# Designing a minibinder against an archaeal ParE toxin

Our target is ParE, the toxin of a type II parDE toxin-antitoxin system from an uncultured archaeon.

Target sequence: MYRVIYTHVFEKTIKKFKKDKGLVVELKKKIEKLFSNPLIGKPLESPLGNFRSIRVKGKYRLVYKLNENDKELFLVAFGHRKNIYELLVLASRKGELR

Starting binder, 70 residues: SALDNLSPKHRSDVAIIVAAMKHASDQDEVTSSEVRITAKRVFGKDANEDDVLAALREGLARRGVRIVPQ

This is the structural model for those sequences.
């Protein structure tokens, strides 16, 4: 059973989308799929090689990290594909990547 | 390399952006507008815009990502 961990960047981003009920429902469905099979995401390249992402509702991306040893699913960032770059830099600047 | 004109902190940020753009791009393509907008949003006035753009273009080219006209 995986424990879910959130970054501050992820939490702030989710608050932005809470009024978009359709997007929130799809995001929750994708997170549930990750509990069933956490390897479904596409791996990112260096320097983000420890992270994976999945599509949510077409143009949105959920970035996460899997720690198999500790059974942890670390939700890093969520947003439109064009905005995900800034969110990952913000998480890195806050020491929330690795 | 265009990275030589950037601080170590900004080099790290460029590396993250380039990897993310490679990952999120369709058909290994990004628009020129997307690169410029991202540069402004992440760096603003904290770095020389021309130096940042040169570093982003170089990094994308090294990963096989084409920058197409907007």
């Amino acid at each position: 059973m995986y424990r879910v961990i959130y970054t501050h960047v992820f939490e702030k981003t989710i608050k932005k989308f809470k009024k978009d009920k359709g997007l929130v429902v799809e995001l929750k469905k994708k997170i549930e799929k990750l509990f069933s099979n956490p390897l479904i995401g596409k791996p990112l390249e260096s320097p983000l090689g420890n992270f994976r992402s999945i599509r949510v509702k077409g143009k949105y991306r959920l970035v996460y990290k899997l720690n198999e040893n500790d059974k942890e699913l670390f939700l890093v960032a969520f947003g439109h594909r064009k905005n995900i770059y800034e969110l990952l830099v913000l998480a890195s600047r806050k020491g929330e990547l690795r | 390399s265009a990275l030589d004109n950037l601080s170590p902190k900004h080099r790290s940020d460029v590396a993250i952006i380039v990897a993310a753009m490679k990952h999120a791009s369709d058909q290994d393509e990004v628009t020129s507008s997307e690169v410029r907008i991202t540069a402004k949003r992440v760096f603003g006035k904290d770095a020389n815009e021309d130096d940042v753009l040169a570093a982003l273009r170089e990094g994308l080219a090294r990963r096989g990502v084409r920058i197409v006209p907007q």

The site has a helical stretch from R81 to R93, which includes Y85, L88 and V89. Nearby lie a loop running from L44 to L48 and strands bearing S53, R55 and R61. Our binder meets this surface mainly with its first two helices.

All structures and binding effects here are computed, and none has been tested by experiment. We mutate only the binder, and compare each variant with the reference, the best design so far.

## 1. A20→N

We begin with A20→N, which is predicted to destabilize the complex greatly. The original alanine, in helix 1, rests against the target's Y85. With asparagine there is no reliable bound structure to inspect, but a larger, polar group may be hard to fit beside that ring.

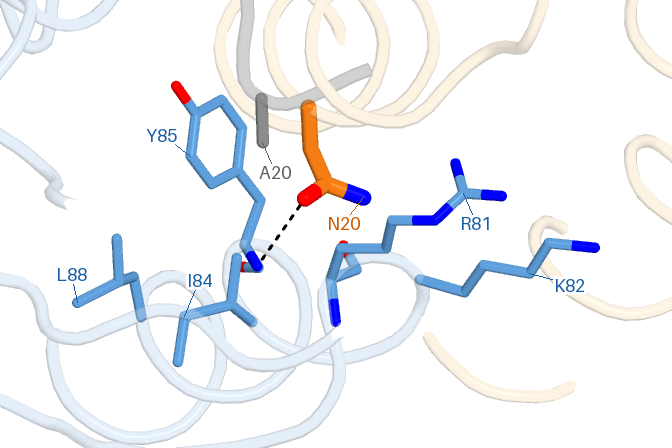
A20→N near target R81, K82, I84, Y85 and L88, with the old side chain in gray, the new one in orange and the target's residues in blue. Here and below, any dashes link polar atoms that lie close in one sampled model; the text goes by what most predictions agree on, which may be fewer bonds.

## 2. A20→I

Isoleucine at the same position is also predicted to be strongly destabilizing, and its binding mode is uncertain. A hydrophobic group might seem a natural partner for the target's Y85, so polarity cannot be the whole story. The two variants together suggest a shortage of room.

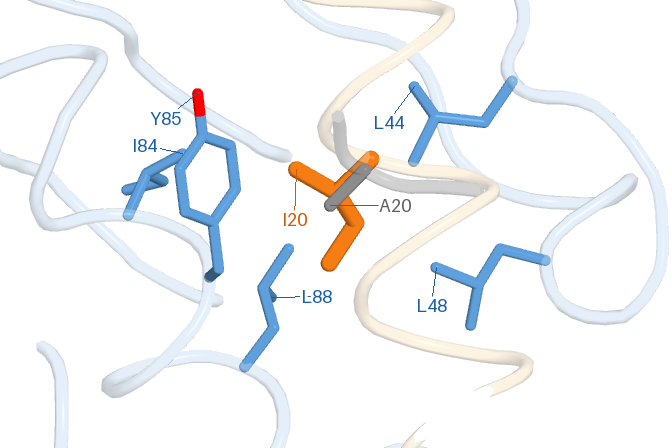
A20→I near target L44, L48, I84, Y85 and L88.

## 3. I16→D

For I16→D, the prediction is a large destabilization. This helix 1 isoleucine nestles among the target's L48, L88 and V89, while the aspartate variant cannot be placed with confidence. Presumably we lose hydrophobic packing and pay to strip water from a charge that has no partner.

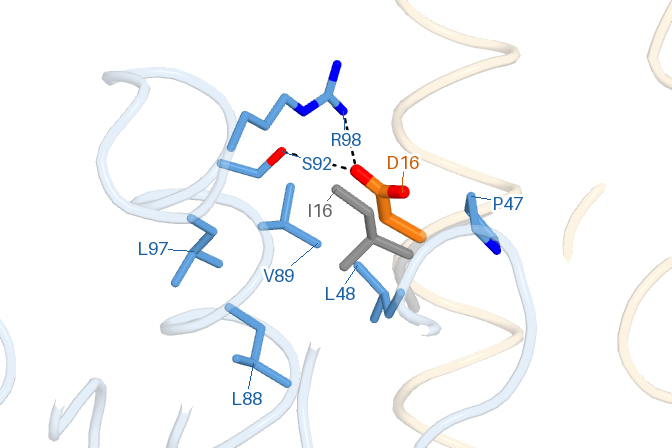
I16→D near target P47, L48, L88, V89 and S92.

## 4. A20→R

Back at position 20, arginine is predicted to destabilize the complex severely. Again, alanine's contact with the target's Y85 gives way to an uncertain arrangement. Arginine is flexible and can stack on aromatic rings, but its bulk probably counts for more here.

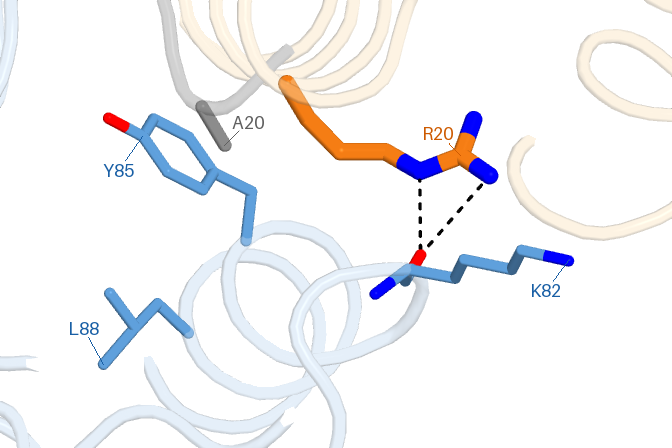
A20→R near target K82, Y85 and L88.

## 5. K22→E

Reversing a charge in helix 1 with K22→E is predicted to destabilize the complex. The lysine lies against the target's E45, so glutamate would bring two negative charges together. Repulsion is a reasonable guess, though we have no dependable structure to check it against.

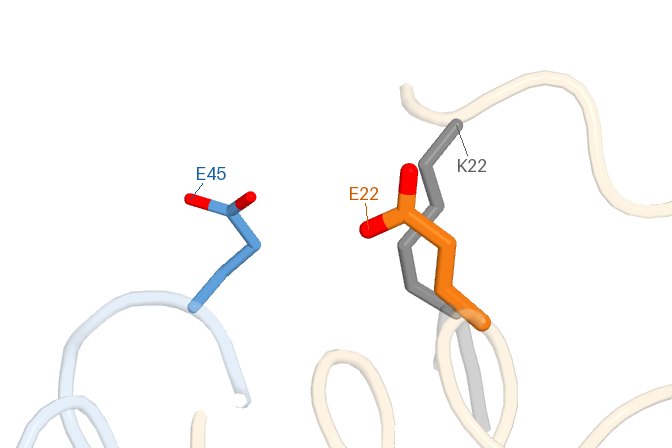
K22→E beside target E45.

## 6. A20→D

A20→D brings a large predicted destabilization, with no trustworthy model of what replaces the contact with the target's Y85. Neutral polar, hydrophobic, positive and negative side chains have now all fared poorly here. Each is bigger than alanine, which makes crowding the simplest explanation. The starting design is still our reference.

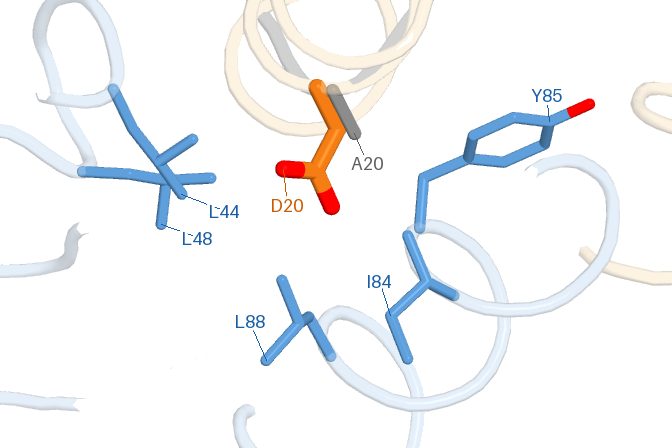
A20→D near target L44, L48, I84, Y85 and L88.

## 7. R63→W

Moving to helix 3, we find that R63→W is predicted to destabilize the complex. The arginine makes a salt bridge with the target's E45 and a hydrogen bond to the backbone of S46, whereas tryptophan only grazes E45. Losing those polar contacts, or accommodating the bulky ring, could be the cost. A new salt bridge between binder D26 and target R81 evidently does not make up for it.

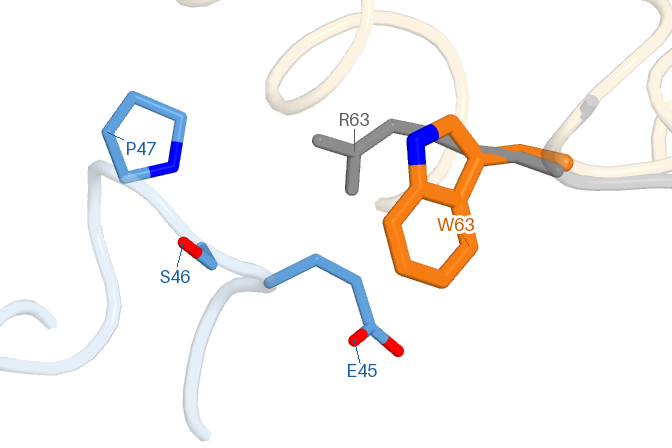
R63→W near target E45, S46 and P47.

## 8. A24→L

A24→L, in helix 1, is predicted to stabilize the complex. Alanine hardly reaches the target's R61, R81 and Y85. Leucine settles against R61, I84 and Y85, and its backbone hydrogen-bonds to R61, so it appears to fill space that alanine leaves empty.

Binder D26 also gains salt bridges to the target's R61 and R81, while binder K22 and T38 lose their contacts with target E45 and Y85, respectively. We carry L24 forward in the new reference.

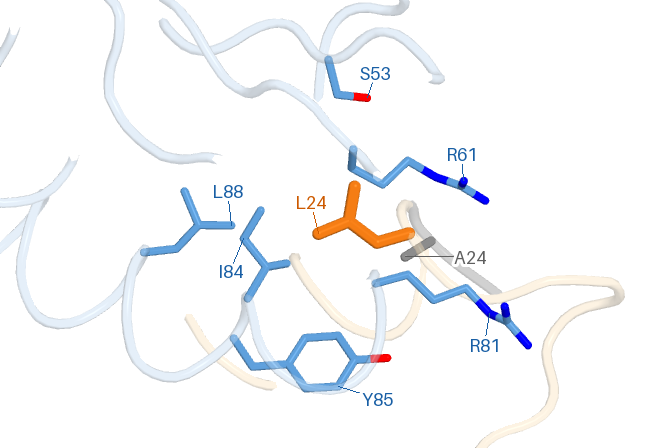
A24→L near target R61, R81, I84, Y85 and L88.

## 9. R62→E

With R62→E, predicted stability is essentially unchanged. Neither side chain at this helix 3 position keeps a lasting contact with the target, which probably explains why even a charge reversal matters so little. The reference keeps its arginine.

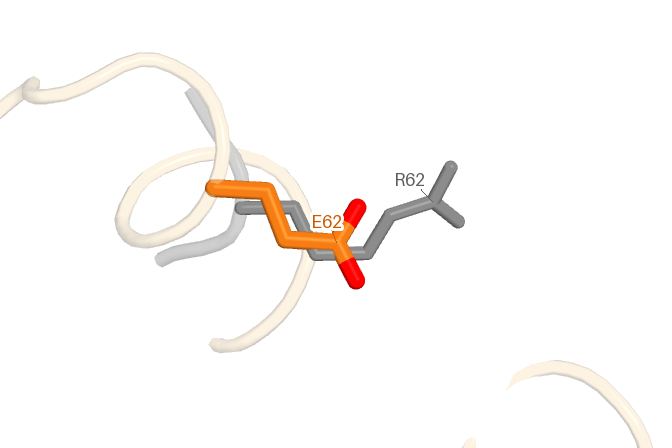
R62→E, with no target residue close enough to be drawn.

## 10. L24→P

Proline in place of L24 is predicted to destabilize the complex. It retains the backbone hydrogen bond and packing with the target's R61, but gives up I84 and Y85. Binder K22 and T38 recover their earlier contacts, to no net benefit. Leucine's reach therefore seems to matter, although proline may also strain the helix. Leucine stays.

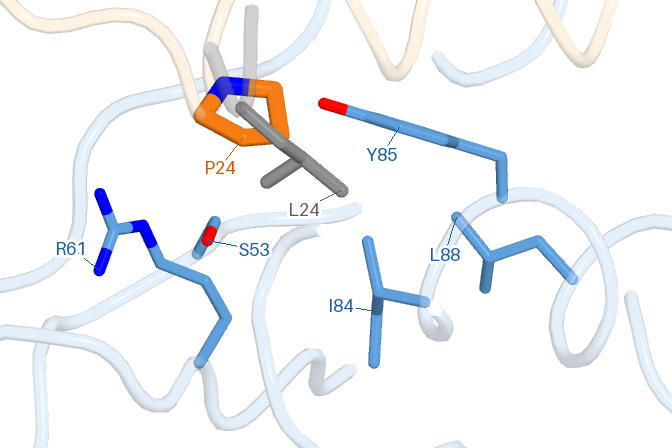
L24→P near target S53, R61, I84, Y85 and L88.

## 11. R63→M

R63→M leaves the predicted stability about where it was. In the current reference, the arginine only brushes the target's S46, and methionine makes no persistent contact. Elsewhere, binder E34 gains packing against target Y85.

Why does this differ from tryptophan? The arginine now has less to lose, and methionine is slimmer, but we cannot separate those explanations. We keep R63.

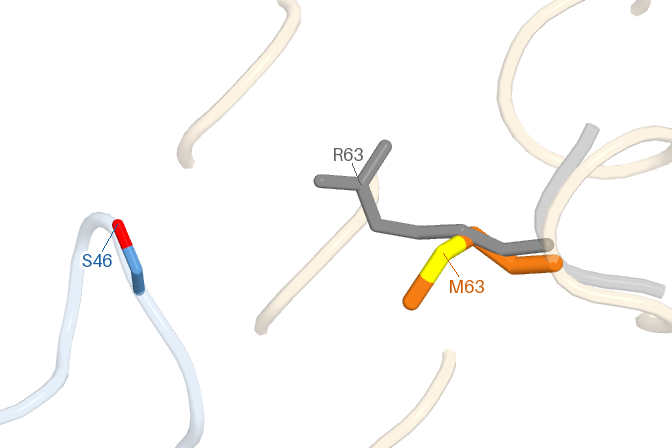
R63→M beside target S46.

## 12. I17→L

The conservative swap I17→L, in helix 1, is predicted to be roughly neutral. Isoleucine touches the target's V89, and leucine touches both V89 and Y85. Either hydrophobic shape seems adequate, and an extra contact need not mean extra stability. The reference is unchanged.

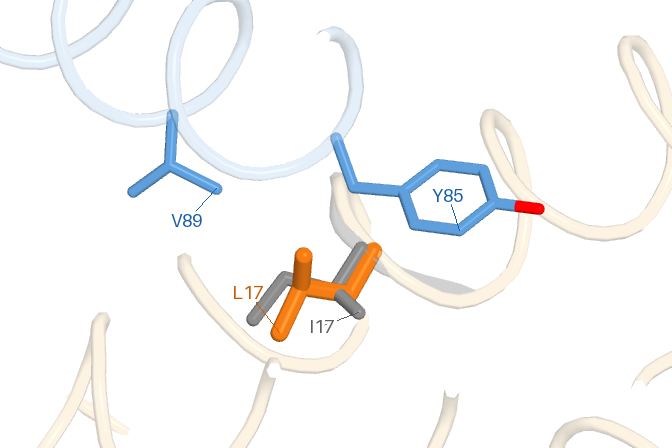
I17→L near target Y85 and V89.

## 13. D4→E

D4→E, in a loop near the binder's N-terminus, is predicted to stabilize the complex. Neither acid stays in touch with the target, and the only contact change is that binder I16 loses its packing against target L48. The contacts do not explain this gain. E4 joins L24 in the reference.

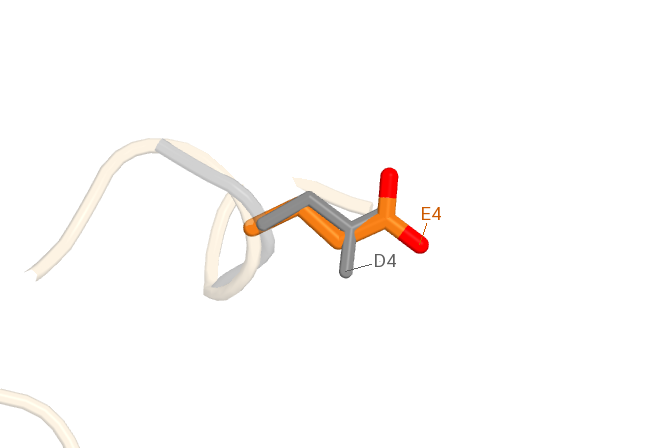
D4→E, with no target residue close enough to be drawn.

## 14. D26→N

Removing a charge with D26→N is predicted to destabilize the complex sharply. From the loop after helix 1, the aspartate forms salt bridges with the target's R55, R61 and R81. Asparagine manages only a hydrogen bond to R61 and some packing against R81. Because the two side chains are nearly the same size, we can infer that the negative charge is what counts. We retain D26.

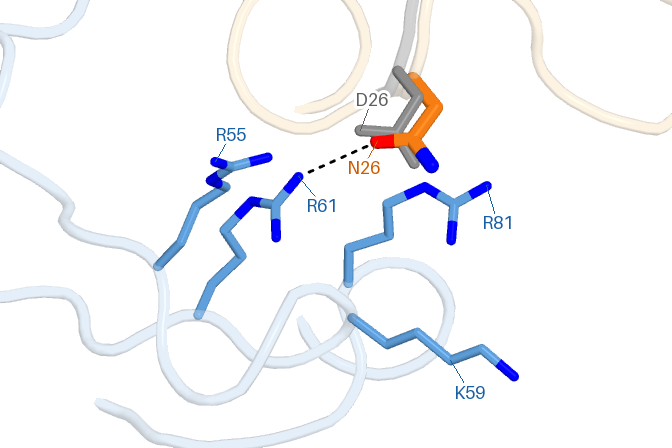
D26→N among target R55, K59, R61 and R81.

## 15. L24→R

A large destabilization is predicted for L24→R. In this reference, leucine lies against the target's R61 and I84, with its backbone bonded to R61. Arginine instead contacts R81 and Y85 and hydrogen-bonds to Y85, placing its positive charge close to that of R81.

Binder D26 loses its salt bridges to target R61 and R81, and a few packing contacts shift along helix 1. The likely cost is repulsion combined with disruption of the charge pairing next door, so leucine remains.

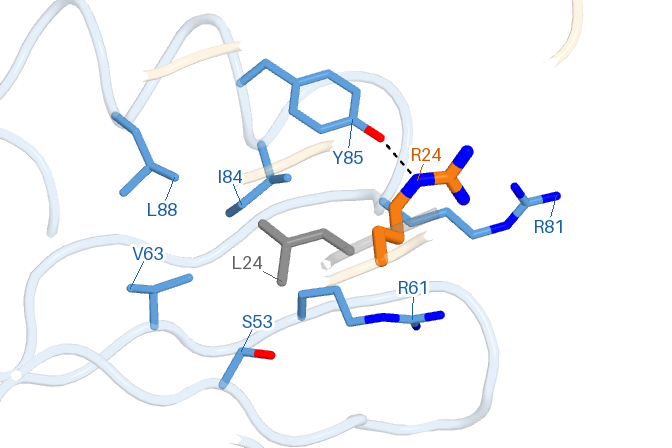
L24→R near target S53, R61, R81, I84 and Y85.

## 16. H23→S

Shrinking a helix 1 side chain with H23→S is predicted to stabilize the complex. Histidine leans on the target's L44 and E45, while serine keeps the L44 contact and hydrogen-bonds to the backbone of E45.

The smaller residue may let the helix seat better: binder I16, K22 and L24 gain contacts with target L48, E45 and R81, respectively. Binder V42 does lose a backbone hydrogen bond to target R93. We carry S23 forward.

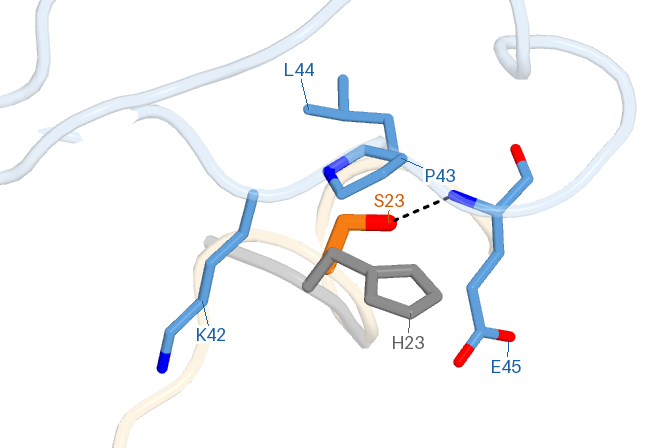
H23→S near target K42, P43, L44 and E45.

## What this target wants from a binder

Our best design combines D4→E, H23→S and A24→L. Its modelled interface is confident, and it is predicted to form a far more stable complex than the starting binder.

Final sequence: SALENLSPKHRSDVAIIVAAMKSLSDQDEVTSSEVRITAKRVFGKDANEDDVLAALREGLARRGVRIVPQ

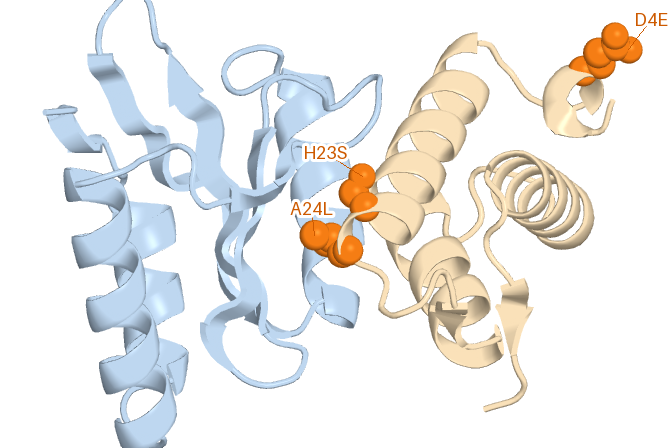
The final complex, with the target in pale blue, the binder in pale orange and the side chains that differ from the start as orange spheres.

The predictions favor a hydrophobic face on helix 1. Binder I16 meets the target's L48, L88 and V89, isoleucine or leucine at 17 covers V89, and L24 reaches I84 and Y85. Alongside these, small residues are preferred: alanine at 20, and serine at 23, where it can bond to the target's backbone.

They also favor complementary charges, above all binder D26, which in the final model pairs with the target's R55, K59, R61 and R81. Binder K22 and R63 face target E45, although methionine can stand in at 63 in the one background tried. Binder D13 and E34 form salt bridges with target R93 and R81, and M21, T38, R41 and V42 contact the target's helical stretch, but none of these was varied. Glutamate at 4 is favored for reasons we cannot see.

Finally, the predictions argue against enlarging position 20, putting an acid at 16 or 22, placing proline or arginine at 24, using tryptophan at 63, or neutralizing D26.